User: My target is a PadR N-terminal domain-containing transcription regulator from Halorientalis.

Target sequence: MTEGESSTTTDVTYPDLSAFQRDVLIILRRLESSDEDSYGLAIKRHLEDRYDDDVNHGRLYPNLDELVELGLVERGEIDKRTNRYTLTADGLALLQSHADSLDELLD

Starting 71-residue minibinder: LSEARKALRFMLENAFYDYYYYEKGGGEDFFAQSNAEFEALAERHVDAFLAEFGDRDDLTAEDFVDWLEAQ

Backbone model:
Amino acid sequence: MTEGESSTTTDVTYPDLSAFQRDVLIILRRLESSDEDSYGLAIKRHLEDRYDDDVNHGRLYPNLDELVELGLVERGEIDKRTNRYTLTADGLALLQSHADSLDELLD
Amino acid sequence: LSEARKALRFMLENAFYDYYYYEKGGGEDFFAQSNAEFEALAERHVDAFLAEFGDRDDLTAEDFVDWLEAQ
């Protein structure tokens, strides 16, 4: 409980997330950096490539919703019938904080 | 299939899943089924839509979902 500034709107920290939820954040950042639209089926495909295994729609959608409820992901629209999921500032800050801690550890 | 047609199908399949989860009220019980069964359901609806509207080059996810709601 030493990182009082990491998420100003929520107390969620990286260890609070499931491994699957952490991977969703990583995939969203990857899609963002490659300028790809981050709709559900695209996220699913990238996760399946990461796992070399199937990912259920029934696992993905509730976890995306939980990440939205936690304030780490924002649900928007590409068009009227196509949702897009993007990292919030808090979501990106969680990833960056974890990356910084790994950098300190591995130095 | 042409690359444009593949891209259209992918967009329509995604729209089916978004619609079914957020609008149709599919809930956790529905999404607990195997991927194969749910994907076959999506494919059947996409196939039926494309069979009805043919080779139009202006079909959108909105057109498809409007059609789904009318079924």
């Amino acid at each position: 409980m030493t990182e009082g500034e990491s998420s100003t709107t929520t107390d969620v920290t990286y260890p609070d997330l499931s491994a699957f939820q952490r991977d969703v954040l990583i995939i969203l950042r990857r899609l963002e950096s490659s300028d790809e639209d981050s709709y559900g089926l695209a996220i699913k495909r990238h996760l399946e490539d990461r796992y070399d295994d199937d990912v259920n729609h029934g696992r993905l959608y509730p976890n995306l919703d939980e990440l939205v409820e936690l304030g780490l992901v924002e649900r928007g629209e590409i068009d009227k019938r196509t949702n897009r999921y993007t990292l919030t500032a808090d979501g990106l800050a969680l990833l960056q904080s974890h990356a910084d801690s790994l950098d300190e550890l591995l130095d | 299939l042409s690359e444009a047609r593949k891209a259209l199908r992918f967009m329509l399949e995604n729209a089916f899943y978004d619609y079914y989860y957020y609008e149709k009220g599919g809930g956790e019980d529905f999404f607990a089924q195997s991927n194969a069964e749910f994907e076959a359901l999506a494919e059947r609806h996409v196939d039926a839509f494309l069979a009805e509207f043919g080779d139009r080059d202006d079909l959108t996810a909105e057109d498809f979902v409007d059609w789904l709601e009318a079924q």

What site does the binder cover?

Expert: The target offers nonpolar surface at Tyr39, Leu41 and Tyr61, polar groups at Asn56, His57, Asp65 and Asn83, and a loop carrying Lys80 and Arg81. Every structure and binding outcome here is computed from a modeled interface rather than measured.

User: What does the binder mutation N35H do to affinity?

Expert: Asn35, in helix 3, hydrogen-bonds to the target's Asn56 and His57 backbone. With histidine, predicted affinity holds steady, so the starting design remains the parent, the best so far. His35 only rests against Asn56, suggesting those bonds are dispensable.

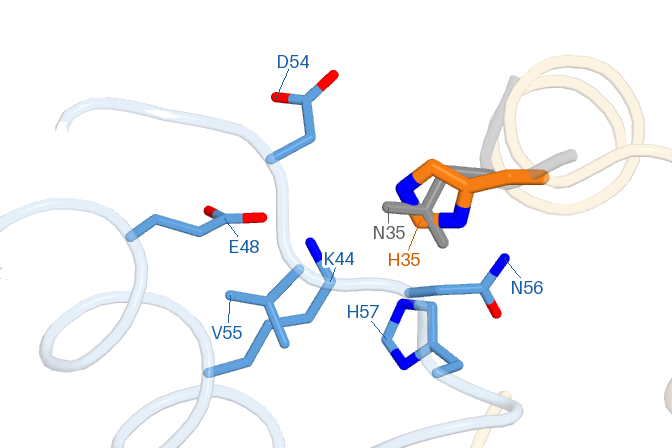
N35H near target Asn56 and His57, with the old side chain gray, the new one orange and target residues blue. The close-ups each come from a single predicted structure, whose polar contacts are dashed; the text follows the consensus of the predictions, so the two can differ.

User: Is N14F likely to harm binding?

Expert: Asn14, in helix 1, touches target Tyr39 and Leu41 and hydrogen-bonds to the latter's backbone. Yes, the predicted harm is large. Phe14 keeps the packing without the bond, and binder Phe10 loses target Leu41 and Arg45. The ring probably crowds this spot.

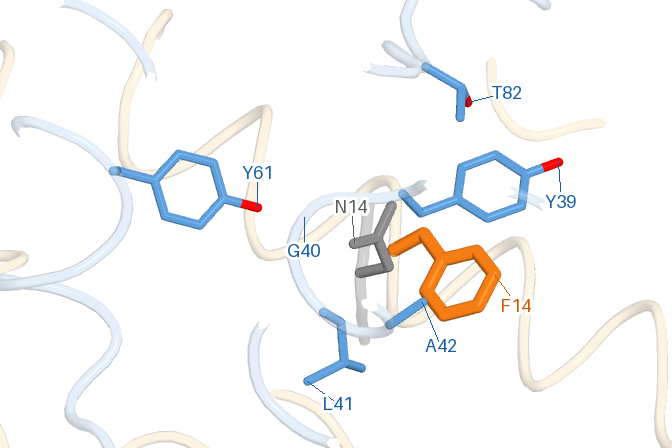
N14F beside target Tyr39, Gly40 and Leu41.

User: Is N35D worth synthesizing for tighter binding?

Expert: It puts a charge on the residue bonded to target Asn56 and His57. Probably not; predicted binding looks unchanged. Asp35 touches both and keeps the His57 backbone bond, plausibly because its shape resembles asparagine's.

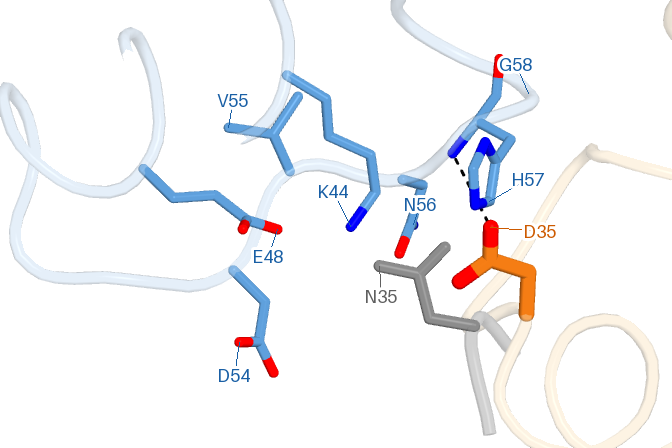
N35D beside target Asn56 and His57.

User: How does F38M affect affinity?

Expert: Phe38, in helix 3, only grazes target His57. Methionine raises predicted affinity, and this variant becomes the parent. Met38 just brushes target Asn56 and His57, while binder Asn35 and Glu39 lose hydrogen bonds to His57. The contacts don't explain the gain.

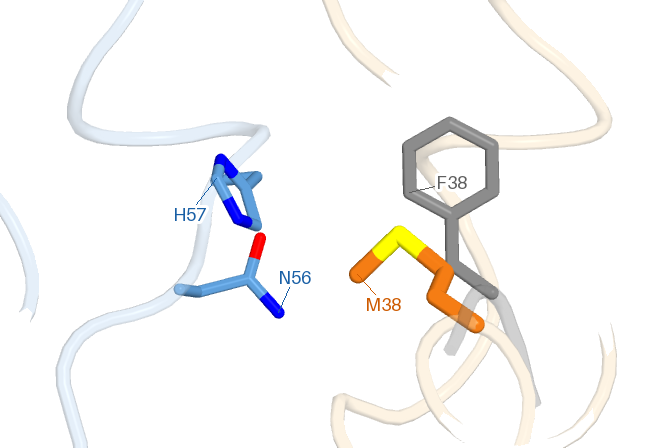
F38M near target Asn56 and His57.

User: Is N14A likely to be harmful?

Expert: In this parent, Asn14 lies against target Tyr39 and Leu41 and bonds to the Gly40 and Leu41 backbone. No, the mutation is predicted to be neutral, and the parent stays. Ala14 keeps only the packing, so fit seems to matter more than hydrogen bonding here.

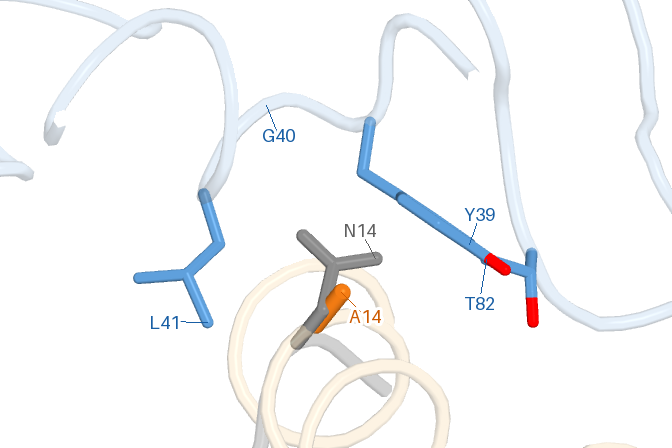
N14A beside target Tyr39, Gly40 and Leu41.

User: Is the A61R variant worth making?

Expert: Ala61, in helix 4, skims target Asp79, Arg81 and Thr82. No, it is predicted to bind worse. Arg61 gains a salt bridge to Asp79 and a hydrogen bond to Thr82, but binder Asp18 loses a bond to target Asn83. Accommodating the long side chain may cost more than it returns.

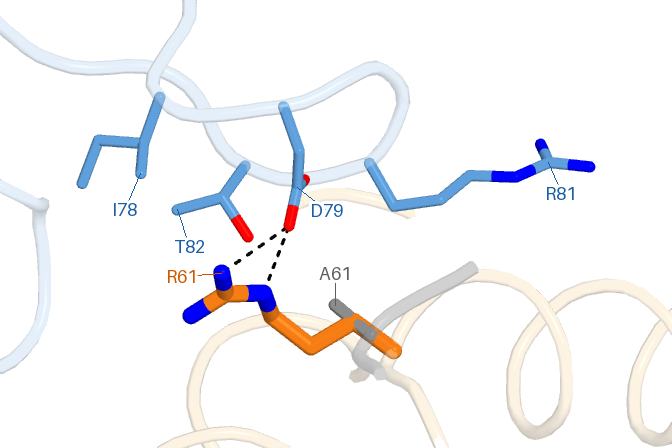
A61R near target Asp79, Arg81 and Thr82.

User: What does Y17N/V65E do to affinity?

Expert: Tyr17, in helix 1, contacts target His57 and Tyr61; Val65, in helix 4, contacts target Arg81. The pair lowers predicted affinity. Asn17 keeps only Tyr61, Glu65 meets Arg81 without a salt bridge, and binder Phe31 loses His57 and Tyr61. Reduced aromatic packing may be responsible, though neither mutation is isolated.

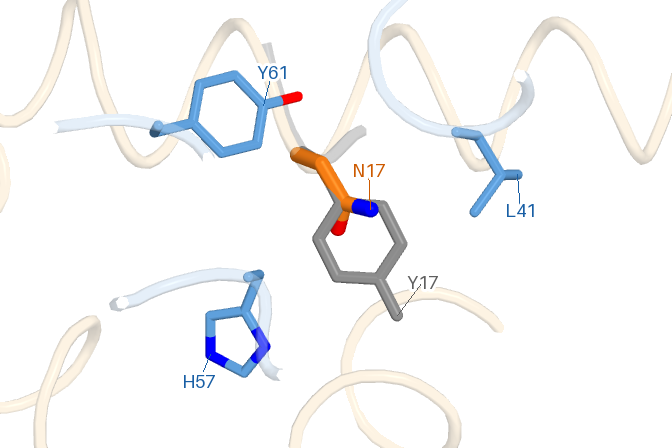
Y17N beside target Leu41, His57 and Tyr61.

User: Would F10I/N35D hurt binding?

Expert: Phe10, in helix 1, covers target Tyr39, Leu41, Ala42 and Arg45; binder Asn35 now bonds to target Val55 and Asn56. No, the prediction is neutral. Ile10 keeps only Tyr39, while Asp35 gains a salt bridge to target Lys44. The changes may offset each other, or both may matter little.

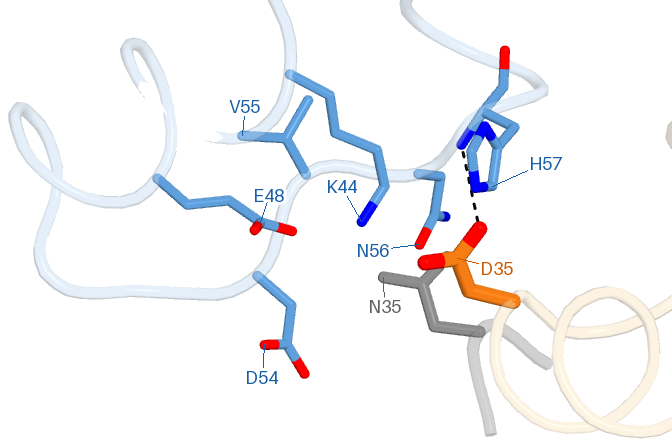
N35D near target Lys44, Asn56 and His57.

User: Should I synthesize F10Y/Y22L for tighter binding?

Expert: Phe10 covers that same patch. Tyr22, also in helix 1, touches target Tyr61, Arg75 and Asn83 and hydrogen-bonds to Asp65 and Tyr85. No, binding is expected to weaken. Tyr10 retains most of the old contacts, but Leu22 reaches only Asn83. Losing the ring and hydroxyl at position 22 is the likelier cause, though unproven.

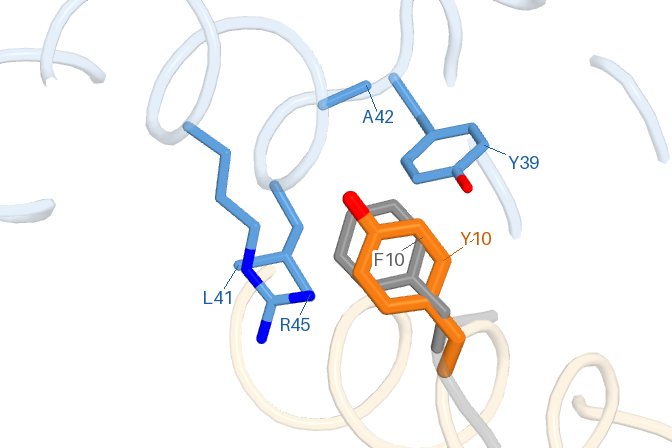
F10Y beside target Tyr39, Leu41 and Arg45.

User: What does D18N do to affinity?

Expert: Asp18, in helix 1, hydrogen-bonds to target Tyr61 and to Asn83's side chain and backbone. Predicted affinity falls. Asn18 bonds to the target's Arg81 backbone and Asn83 side chain, losing Tyr61 and the Asn83 backbone. Swapping an acceptor oxygen for a donor group probably disrupts this network.

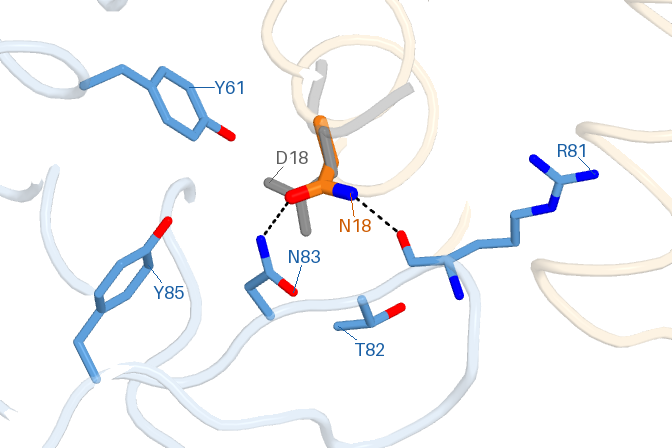
D18N among target Tyr61, Arg81 and Asn83.

User: Is N14D/M38F likely to be harmful?

Expert: Asn14 bonds to the target's Gly40 and Leu41 backbone, and Met38 brushes target Asn56 and His57. Yes, predicted binding is far worse. Asp14 keeps the old contacts, Phe38 has no stable partner, and binder Asp18 loses some hydrogen bonding. Undoing F38M probably contributes, and burying a charge at position 14 may add to the cost.

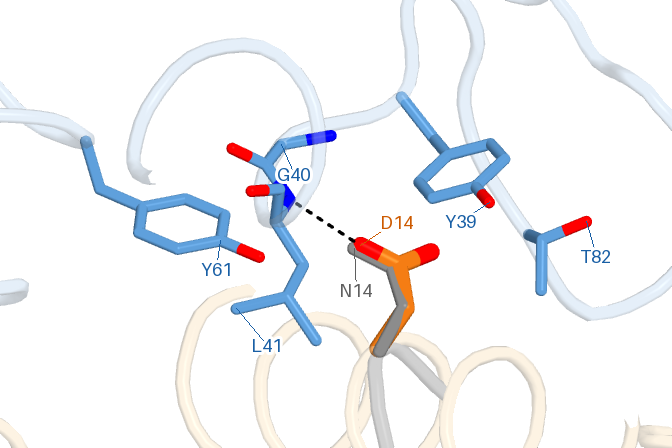
N14D beside target Tyr39, Gly40 and Leu41.

User: Is N14A/D18N worth synthesizing?

Expert: Asn14 bonds to target Gly40 and Leu41, and Asp18 to target Tyr61 and Asn83. No, modeled binding is worse. Ala14 retains only packing, and Asn18 again trades the Asn83 backbone for that of target Arg81. The single mutations point to D18N as the likely cause.

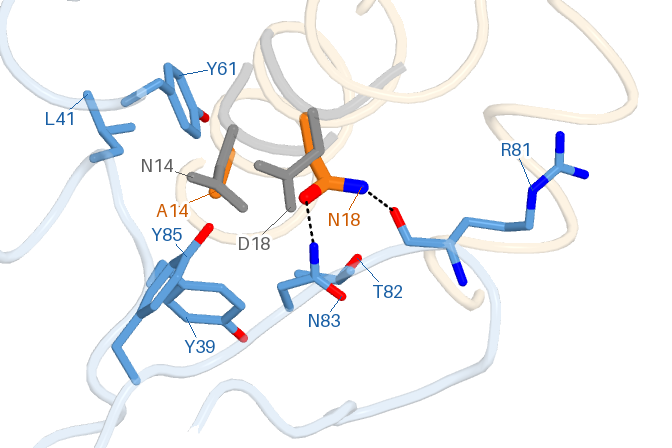
N14A/D18N near target Leu41, Tyr61 and Asn83.

User: How does F10L change affinity?

Expert: Phe10 lies across target Tyr39, Leu41, Ala42 and Arg45. Predicted affinity shows no meaningful change. Leu10 makes only glancing contact, so close packing here appears optional.

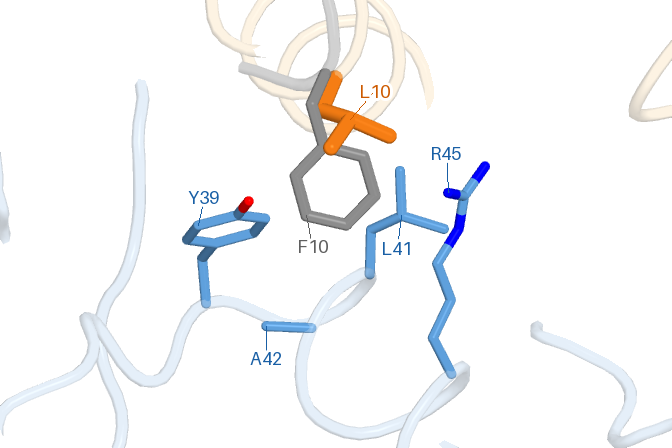
F10L near target Tyr39, Leu41 and Arg45.

User: Is N35D alone harmful now that the parent carries Met38?

Expert: Asn35 bonds to the target's Val55 backbone and Asn56. No, the prediction is again neutral. Asp35 bonds to target Asn56 and His57 but approaches the target's negative Asp54, so attraction and repulsion may balance.

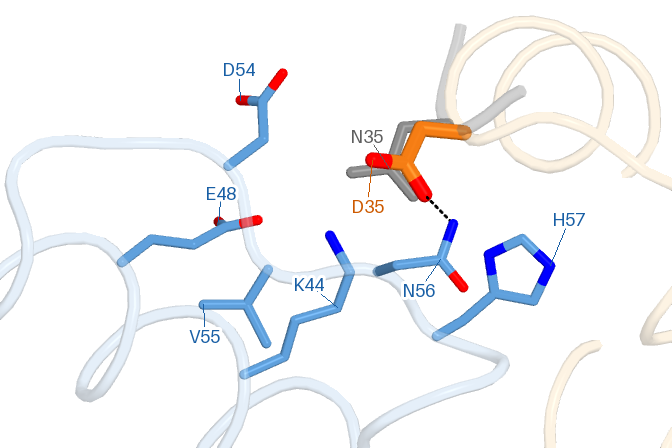
N35D near target Asp54, Asn56 and His57.

User: Is M11V worth making for tighter binding?

Expert: Met11, in helix 1, leans on target Tyr39. Probably not; computed binding is about the same. Val11 keeps that contact, for which a shorter nonpolar side chain apparently suffices.

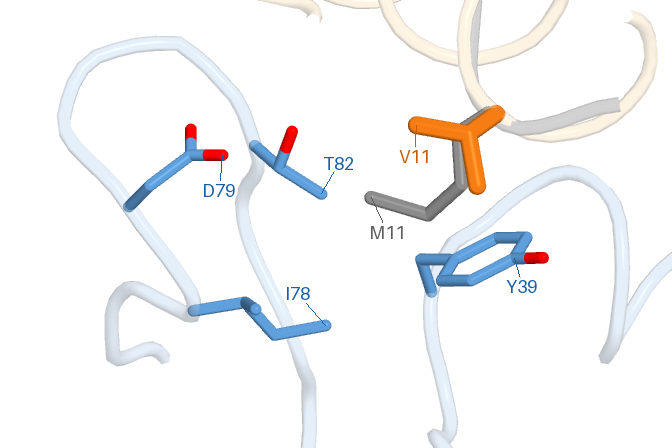
M11V near target Tyr39 and Asp79.

User: What does F10Y/D66Q do to affinity?

Expert: Phe10 covers the patch around target Leu41, and Asp66, in helix 4, forms a salt bridge with target Arg81. Predicted affinity holds steady. Tyr10 hydrogen-bonds to target Arg45, and Gln66 makes no lasting contact. Binder Glu62 picks up a bridge to Arg81, possibly compensating.

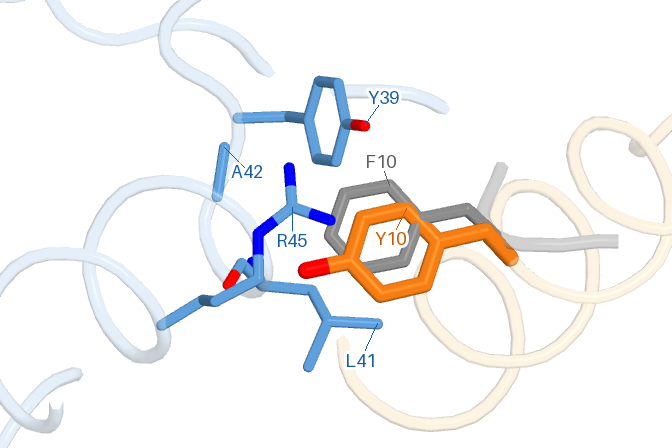
F10Y near target Tyr39 and Arg45.

User: Is M11R/Q33L likely to harm binding?

Expert: Met11 touches target Tyr39, while Gln33, in a binder loop, grazes target Asn56. No, the pair is predicted to help, and both join the parent. Arg11 forms a salt bridge with target Asp79, and the backbones of binder Leu33 and Phe30 bond to target His57. Charge pairing, a repositioned loop or both could explain the gain.

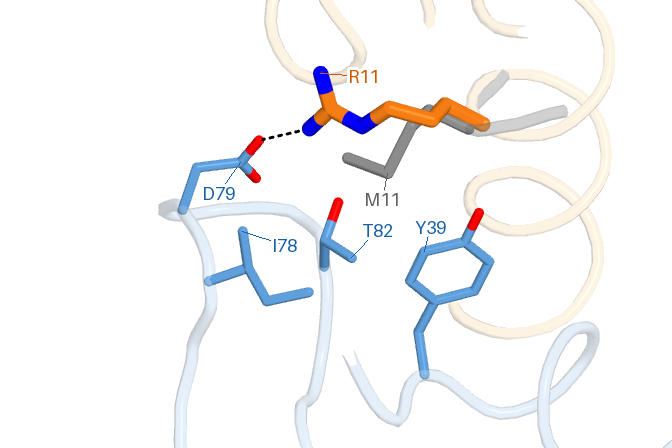
M11R near target Tyr39 and Asp79.

User: Is A15W worth synthesizing?

Expert: Ala15, in helix 1, lightly contacts target Arg81. No, predicted binding is far weaker. Trp15 hydrogen-bonds to target Thr82, but binder Asp18, Tyr22 and Glu62 lose packing against target Asn83, Asp65 and Arg81, respectively. The bulky ring probably wedges the surfaces apart.

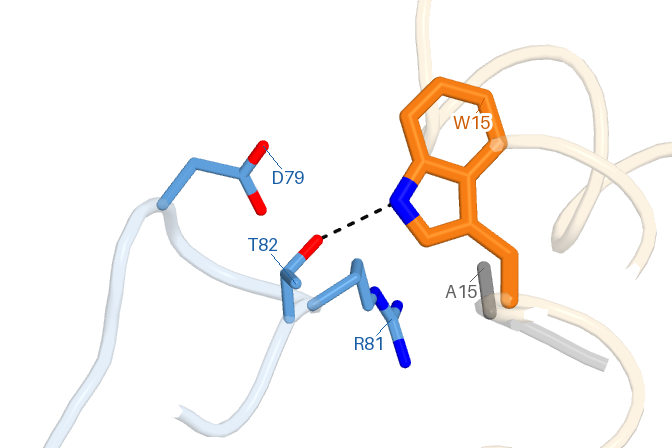
A15W near target Asp79, Arg81 and Thr82.

User: What does D58G do to affinity?

Expert: Asp58 sits in a binder loop without persistent target contact. Glycine raises predicted affinity and is carried forward. Gly58 also stays clear of the target, while binder Asn35 exchanges a bond to target Asn56 for one to the His57 backbone. Glycine might relax the loop, but the contacts offer no clear explanation.

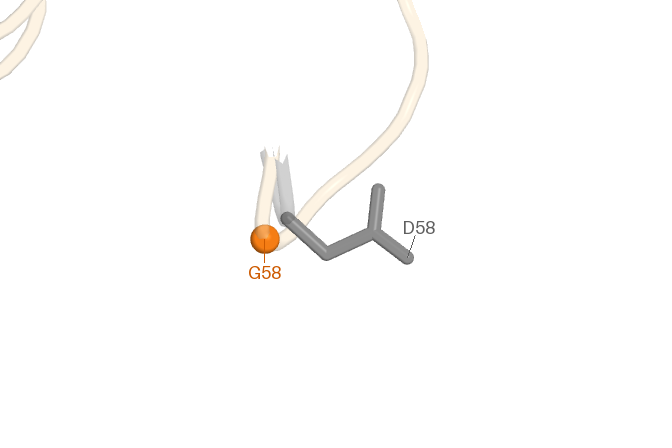
D58G, with no target residue close enough to draw.

User: Which design is best overall?

Expert: The M11R/Q33L/F38M/D58G variant, which has a confidently modeled interface and is predicted to bind far better than the start.

Its sequence: LSEARKALRFRLENAFYDYYYYEKGGGEDFFALSNAEMEALAERHVDAFLAEFGDRDGLTAEDFVDWLEAQ

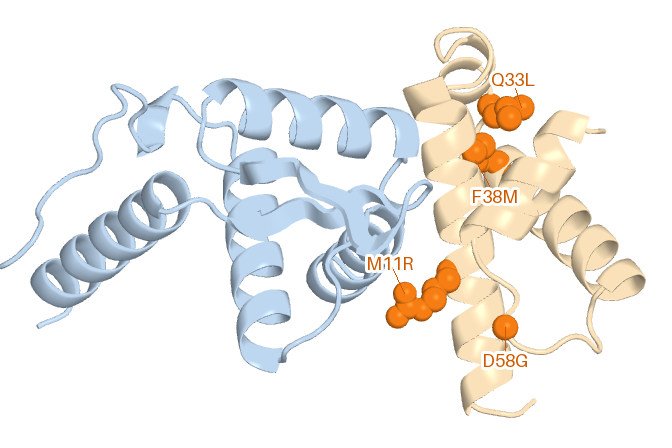
The final complex, with the target pale blue, the binder pale orange and side chains that differ from the start as orange spheres.

User: What does this target want from a binder?

Expert: The predictions favor an interface centered on binder helix 1. Aspartate suits position 18, facing target Asn83, better than its amide does. Binder Tyr17 and Tyr21 supply rings against target Tyr61, while Tyr21 and Tyr22 hydrogen-bond to target Asp65. Binder Phe30, Leu33 and Met38 gather around target His57, with methionine preferred over phenylalanine at 38. The binder's acidic Glu23, Asp66 and Glu69 meet target Arg81, although Asp66 appears replaceable.

Glycine is favored at binder position 58, and Arg11 with Leu33 as a pair. In the final model Arg11 rests on target Tyr39 without its salt bridge, so that bridge is an uncertain explanation. Binder positions 10 and 35 seem tolerant.

The predictions argue against large aromatics at binder positions 14 and 15, where compact residues fit, and against arginine at 61. On the weaker evidence of paired mutations, they also discourage a negative charge at 14 and removing the tyrosines at 17 and 22.